# Mutating a nanobody against a HicB family antitoxin

Target, a type II toxin-antitoxin system HicB family antitoxin: MKLTVDIHKGEKFFIARVPELGVTTQGKTRQEAKKNLKEAVQLHLESMVEYMIEKGNVKFSNNRVISLSK

Starting nanobody: QVQLQESGGGLVQAGGSLRLSCAVSGSVSDIIPMDWYRQAPGKQRELVASLFGTGKTKYADSVKGRFTITRDNAKNTVYLQMNSLKPEDTAVYYCHALVEEIDDDESLFFYWGQGTQVTVSS

Here is the predicted structure of the unmutated complex.
């Protein structure tokens, strides 16, 4: 399964996002923006794991699924 | 191309121990988290343990205190030490990871291993 990484330069900062997770970050360089993105993705996945342990299954809002039942 | 390969499964008596390994190979730039899941016959695949890049770990309540997830960063390998095994732990165990591949700035990929069978007899 694939997550999309979109990195582009805005007016002052590079903007990095993973749309499937609804995660967006920025940085002064492309490398900084990507580093911040990977950290934010990891935090997002940590929250999902906590929710799974407490509540069961987890779904992504855009129908991309980290399959927890498979 | 990235591949996850589990090993260490087998048949064990209740109360026994096993150590599973999951080795990641191929064109890997970074591994964001690594996890273990399991699937018993007729049941859905469930999370067992997660290891995050921060070193933080999380465990399903059913295995807490008995199972330990660790990794060897030099070998891109994660381990699941399973102690005090019960018949209810019988399942196929899968490793799962989110991977950044070398020279790929536009994607992150989830990979599953093929699974390793753990059978705990009473």
């Amino acid at each position: 399964m694939k997550l999309t990484v979109d990195i582009h330069k805005g007016e002052k900062f590079f903007i990095a996002r993973v749309p499937e997770l609804g995660v967006t970050t920025q940085g002064k360089t492309r490398q900084e923006a990507k580093k911040n993105l990977k950290e934010a993705v990891q935090l997002h996945l940590e929250s999902m794991v906590e929710y799974m342990i407490e509540k069961g299954n987890v779904k992504f809002s855009n129908n991309r699924v980290i399959s927890l039942s498979k | 191309q990235v591949q996850l390969q589990e090993s260490g499964g087998g048949l064990v008596q209740a109360g026994g121990s096993l150590r599973l390994s999951c080795a990641v190979s191929g064109s890997v730039s970074d591994i964001i988290p690594m996890d273990w899941y399991r699937q018993a016959p007729g049941k859905q695949r469930e999370l067992v343990a997660s290891l995050f890049g921060t070193g933080k770990t999380k465990y399903a309540d059913s295995v807490k205190g008995r199972f330990t997830i660790t990794r060897d960063n030099a070998k891109n390998t994660v381990y699941l030490q399973m102690n005090s095994l019960k018949p209810e732990d019988t399942a196929v165990y899968y490793c799962h990871a989110l991977v950044e591949e070398i020279d790929d700035d536009e994607s992150l990929f989830f990979y599953w291993g093929q699974g390793t069978q753990v059978t705990v007899s009473s």

Residues are numbered sequentially along each chain, without an antibody numbering scheme. All structures and binding outcomes here were predicted by computation, not measured.

The site combined the target's N-terminal strand with a helical surface running from basic Arg30, Lys34 and Lys38, through hydrophobic Leu45 and Val49, to acidic Glu46 and Glu50. The nanobody's CDR3 paired with the strand and reached the basic patch, CDR1 lay near target Lys38 and Gln42, and CDR2 faced the acidic end. Each mutant was built from and compared with the reference, the best design up to that point.

## D105G and L108R

In CDR3, Asp105 formed salt bridges with target Arg30 and Lys34, while Leu108 paired its backbone with target Leu3 and touched Val5. The mutant was classed as strongly affinity-lowering in the prediction. It had no reliable placement, perhaps because it both deleted an attractive charge and added a positive one near basic residues.

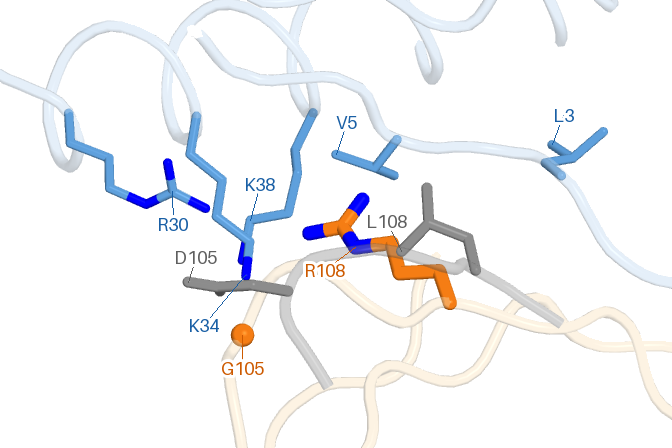
L108R and D105G laid onto the earlier pose near target Leu3, Val5, Arg30, Lys34 and Lys38, with old side chains gray, new ones orange and target residues blue. In every panel, a dashed line is a polar contact in that particular model; some don't hold up in repeat predictions, and the text doesn't count them.

## E100I and S107D

In CDR3, Glu100 bridged target Lys34 and Lys38, and Ser107 touched target Lys2. This form was predicted to perform far worse than the reference. Its position was uncertain, but isoleucine could not have kept either salt bridge.

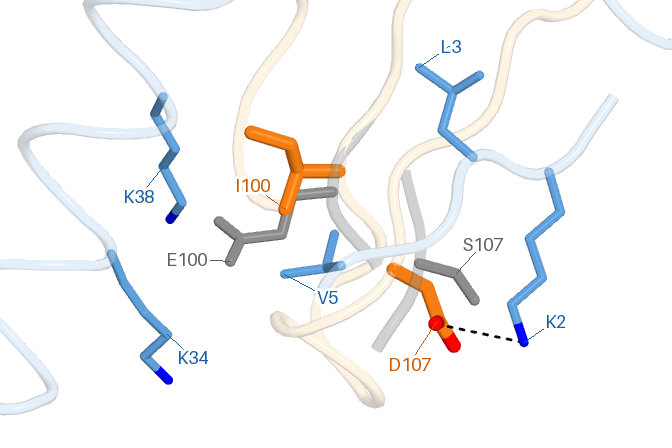
S107D and E100I with target Lys2, Leu3, Val5, Lys34 and Lys38.

## G53N and L98I

Gly53 in CDR2 hydrogen-bonded through its backbone to target Gln42, and Leu98 in CDR3 rested against target Leu3. These mutations yielded a much looser predicted binder. No dependable complex emerged, so neither could be singled out.

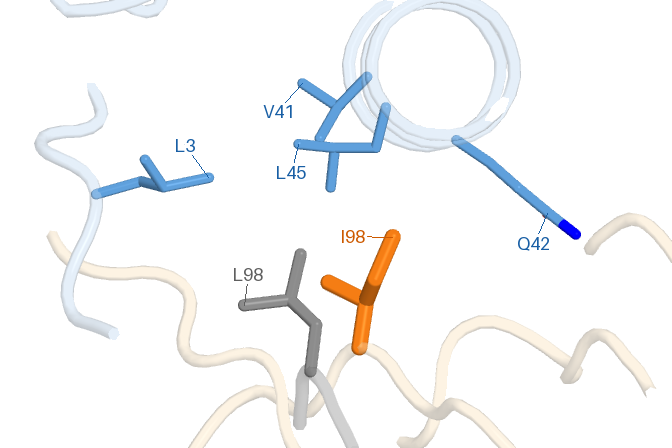
L98I with target Leu3, Val41, Gln42 and Leu45.

## D105P and S107G

These mutations replaced CDR3's partners for target Arg30 and Lys34 (Asp105) and Lys2 (Ser107). The computed verdict was an impaired binder. Pro105 made only a backbone hydrogen bond to target Lys34, and Gly107 grazed Lys2. Neighboring binder acids found new salt bridges, but Glu106 lost its backbone bond to target Val5, suggesting disturbed strand pairing.

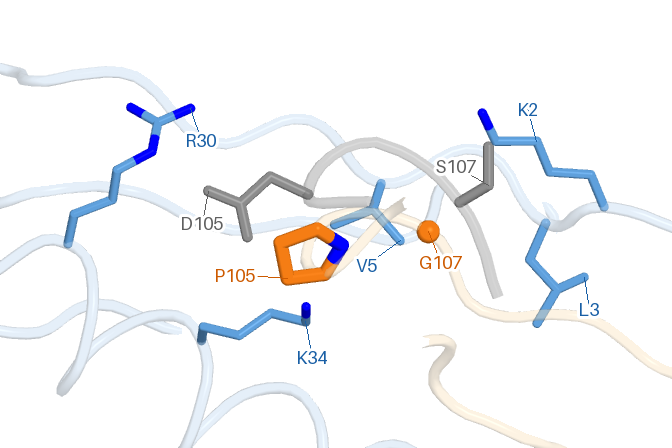
D105P and S107G with target Lys2, Leu3, Val5, Arg30 and Lys34.

## S107D and F109L

Ser107 and Phe109 of CDR3 both lay against target Lys2. The modelled mutant engaged the target less strongly than the reference did. Both replacements kept that contact and Asp107 added a salt bridge to Lys2, so the contacts did not explain the decline.

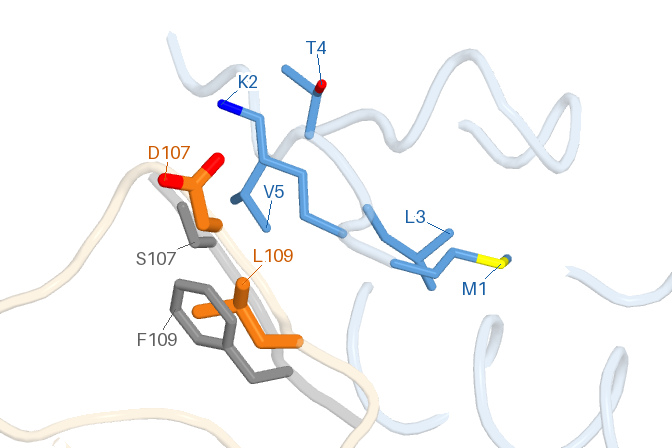
S107D and F109L with target Met1, Lys2, Leu3, Thr4 and Val5.

## I32L and T54R

Ile32 in CDR1 touched target Lys38 and Gln42, while Thr54 in CDR2 only skimmed Gln42 and Glu46. The pair was predicted to enhance affinity and became the reference. Leu32 kept the same partners, and Arg54 found no stable one. Binder Asp30, Tyr37 and Phe110 gained contacts with target Lys38, Phe60 and Leu45, respectively, although Phe52 left Gln42. Leucine's shape may have seated the loop better, or arginine may have complemented the nearby acidic surface.

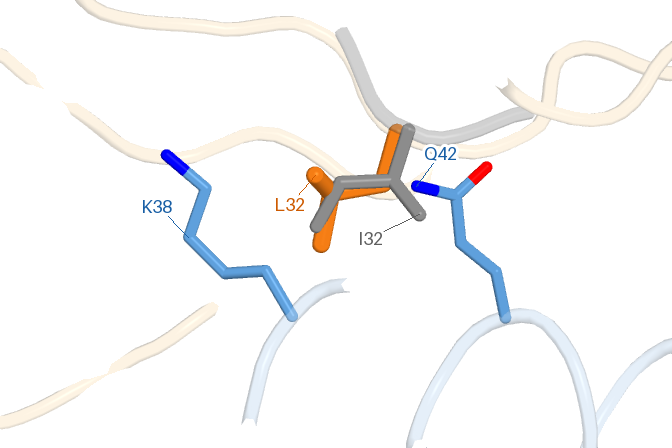
I32L with target Lys38 and Gln42.

## K58F and F109T

Lys58 in CDR2 touched target Val49 and formed a salt bridge with Glu50, while Phe109 in CDR3 touched target Lys2. This form performed better than the reference in the prediction and replaced it. Phe58 spread across target Glu46, Val49, Glu50 and Ile53, and Thr109 retained Lys2. Broad packing against the helix plausibly outweighed the lost salt bridge, though the two mutations were not separated.

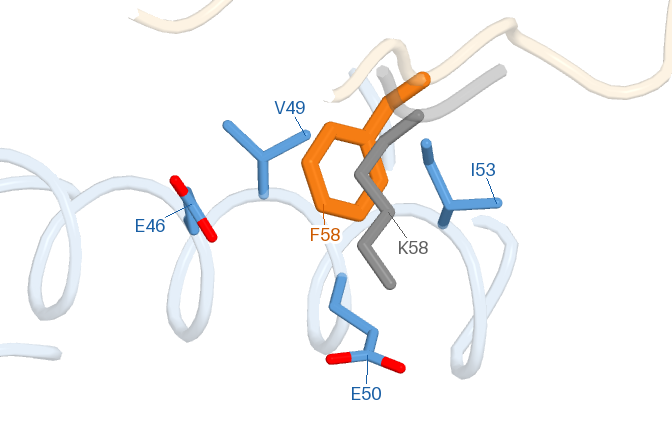
K58F with target Glu46, Val49, Glu50 and Ile53.

## L98Q and D105Y

In CDR3, Leu98 contacted target Leu3, and Asp105 bridged target Arg30 and Lys34. The mutations yielded a far looser predicted binder, with no trustworthy placement. A polar group at a hydrophobic contact and a missing negative charge could both have contributed.

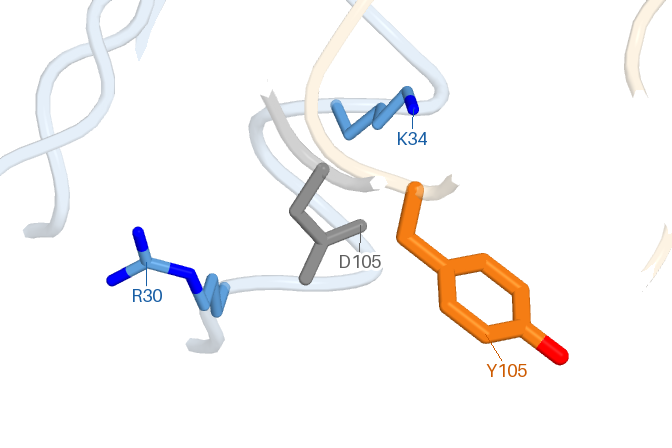
D105Y with target Arg30 and Lys34.

## F52L and F58D

In CDR2, Phe52 covered target Gln42, Leu45, Glu46 and Val49, and Phe58 continued along the helix to Ile53. The predicted verdict was a weakened binder. Leu52 reached only target Glu46. Asp58 still touched target Val49 and Ile53 but brought a negative charge close to Glu50. Reduced coverage and repulsion were the likely costs.

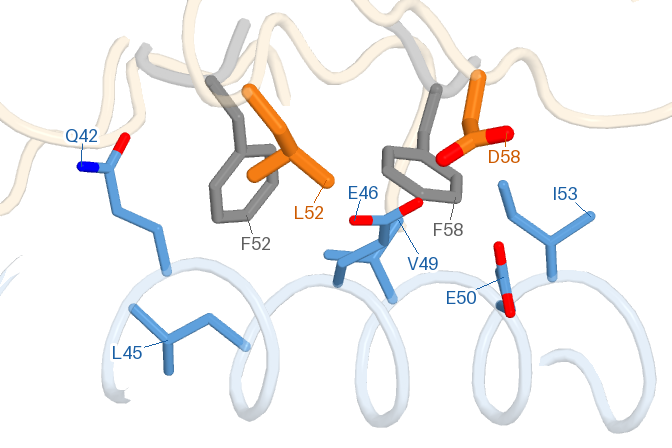
F58D and F52L with target Gln42, Leu45, Glu46, Val49, Glu50 and Ile53.

## L32I and D105G

Leu32 in CDR1 lay against target Lys38 and Gln42, and Asp105 in CDR3 paired with Arg30 and Lys34. The mutant was predicted to engage the target less strongly than the reference. Ile32 kept both contacts, but Gly105 offered only a backbone bond to target Lys34. As with Pro105, binder Glu106 lost its bond to target Val5, suggesting that Asp105 also helped position the loop.

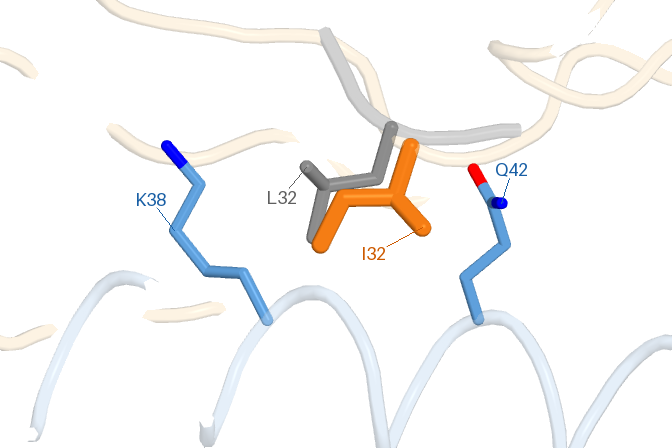
L32I with target Lys38 and Gln42.

## P33V and F52R

Pro33 in CDR1 touched target Gln42 and Leu45, both also contacted by Phe52 in CDR2. The mutant was classed as lowering predicted affinity. Val33 only brushed target Leu45. Arg52 kept much of the packing and hydrogen-bonded to that leucine's backbone, but binder Gly53 lost its bond to target Gln42. A flexible, charged chain may have suited this partly hydrophobic patch less than a ring.

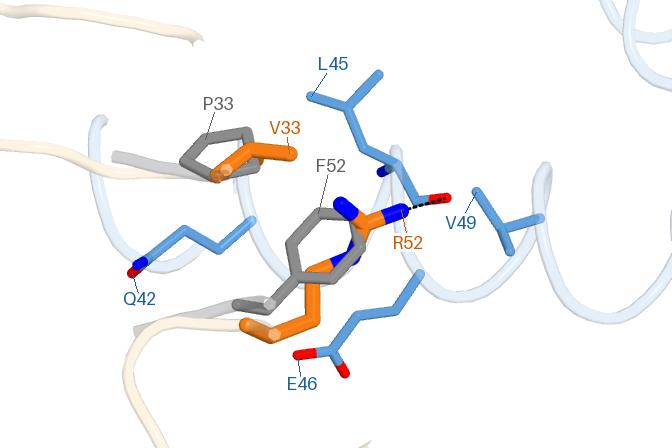
F52R and P33V with target Gln42, Leu45, Glu46 and Val49.

## S107L and F110L

In CDR3, Ser107 touched target Lys2, while Phe110 paired its backbone with target Met1 and nestled among Met1, Leu3 and Leu45. This form was expected to perform much worse than the reference. Leu107 retained target Lys2, but Leu110 held only Met1. The smaller side chain probably underfilled the hydrophobic space between strand and helix.

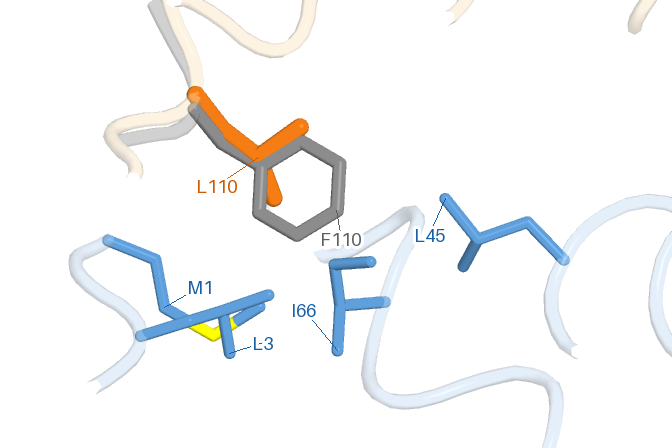
F110L with target Met1, Leu3, Leu45 and Ile66.

## L32H and S50D

Leu32 in CDR1 contacted target Lys38 and Gln42, and Ser50 in CDR2 lay just within reach of Val49. The mutations yielded a much looser modelled binder. His32 left target Lys38 and scarcely met Gln42, while Asp50 pressed against Val49. Lost packing and a charge against a hydrophobic residue were both plausible penalties.

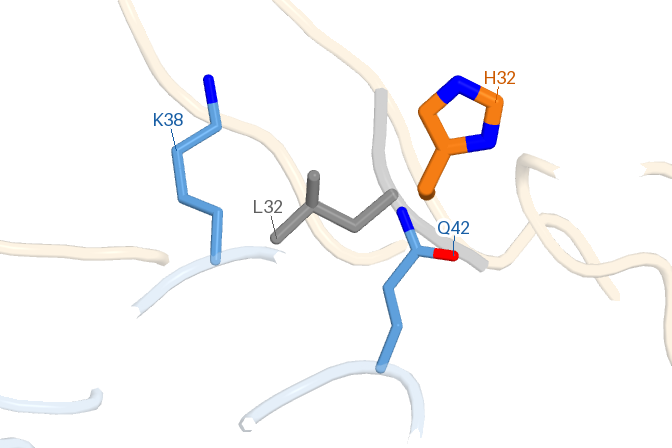
L32H with target Lys38 and Gln42.

## R54S and L98I

Arg54 in CDR2 made only marginal contact with target Glu39, and Leu98 in CDR3 touched Leu3. The computed verdict was a severely impaired binder. Ser54 gained a hydrogen bond to target Glu46, but Ile98 left Leu3 and binder Phe110 left Leu45. Isoleucine's earlier branching may have unsettled this hydrophobic cluster, consistent with the previous L98I mutant, though losing arginine's charge could also have mattered.

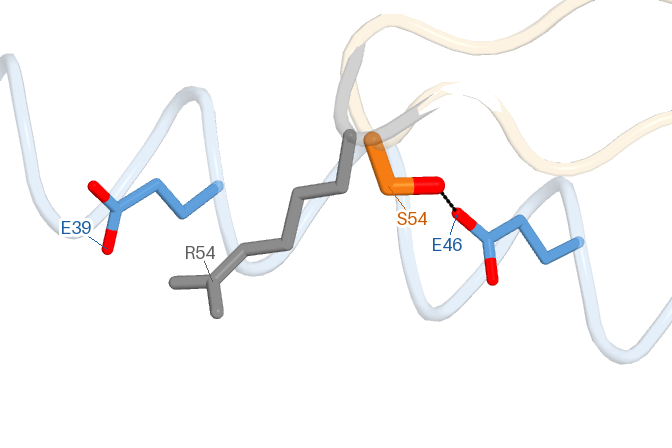
R54S with target Glu39 and Glu46.

## P33L and K56R

Pro33 in CDR1 touched target Gln42 and Leu45, while Lys56 in CDR2 hardly reached Glu46. The mutant was predicted to engage the target more strongly than the reference and took its place. Arg56 lay against target Glu46 and formed salt bridges with both Glu46 and Glu50, and binder Arg54 gained a backbone bond to Gln42. Leu33 only grazed target Leu45, so the broad, charged tip of Arg56 was the likelier, though unproven, source of the gain.

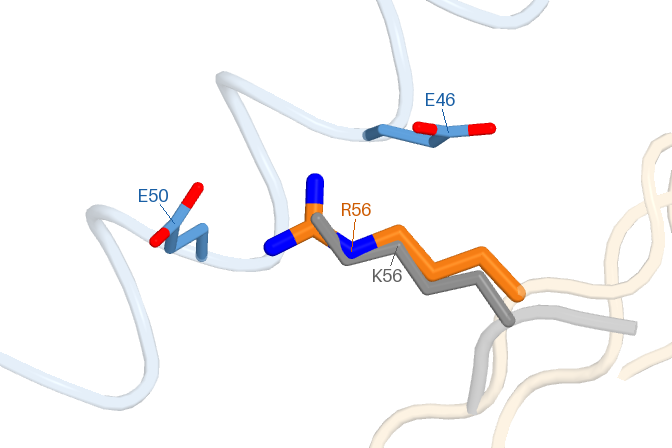
K56R with target Glu46 and Glu50.

## F52Y and L108A

Phe52 in CDR2 spanned target Gln42, Leu45, Glu46 and Val49, while Leu108 in CDR3 paired with Leu3 and touched Val5. The pair was classed as strongly affinity-lowering in the prediction, and could not be placed with confidence. The added hydroxyl may have fitted poorly, or alanine may have left the strand undersupported.

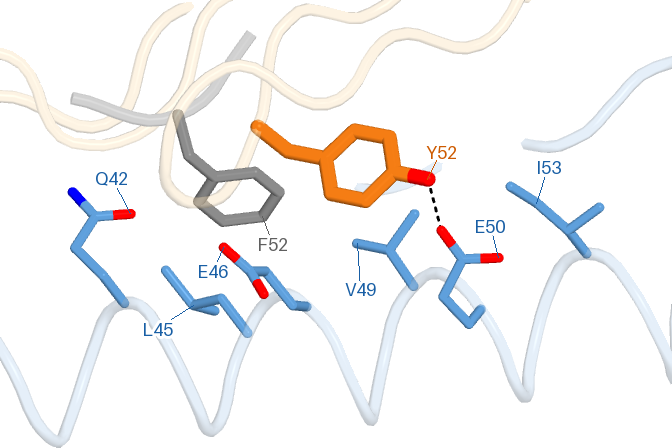
F52Y with target Gln42, Leu45, Glu46, Val49, Glu50 and Ile53.

## The resulting design

The best design carried I32L, P33L, T54R, K56R, K58F and F109T. It was predicted to bind far better than the starting nanobody, with a confidently modelled interface.

Final sequence: QVQLQESGGGLVQAGGSLRLSCAVSGSVSDILLMDWYRQAPGKQRELVASLFGRGRTFYADSVKGRFTITRDNAKNTVYLQMNSLKPEDTAVYYCHALVEEIDDDESLTFYWGQGTQVTVSS

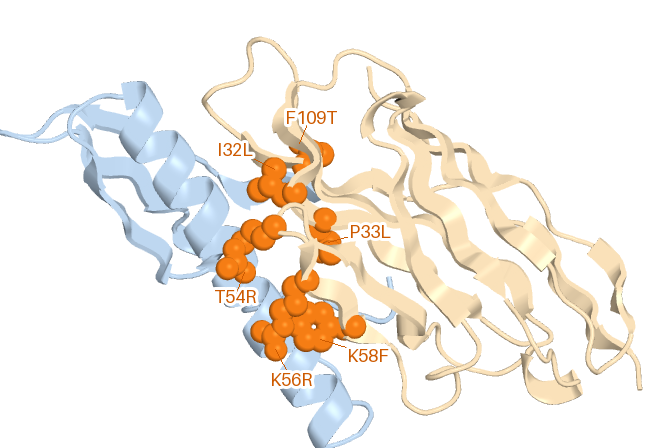
The final complex, with the target pale blue, the nanobody pale orange and side chains that differ from the start as orange spheres.

## What the target wants from a binder

Because mutations came in pairs, each positional preference is an inference. Along the target's N-terminal strand, the predictions favored backbone pairing through binder residues 106, 108 and 110, supported by hydrophobic Leu98, Leu108 and Phe110. At target Arg30, Lys34 and Lys38, they favored the binder's acidic Asp30, Glu100 and Asp105.

Farther along the helix, they favored binder Leu32 against target Lys38 and Gln42, Gly53 beside Gln42, and the rings of Phe52 and Phe58 over the surface from Gln42 to Ile53. Binder Arg54 and Arg56 supplied positive charge for target Glu46, with Arg56 also reaching Glu50.

The predictions argued against removing the acids at binder positions 100 and 105, replacing the leucines at 98 and 108, shrinking the rings at 52 and 110, or putting acids at 50 and 58. Even a new salt bridge did not guarantee better predicted binding.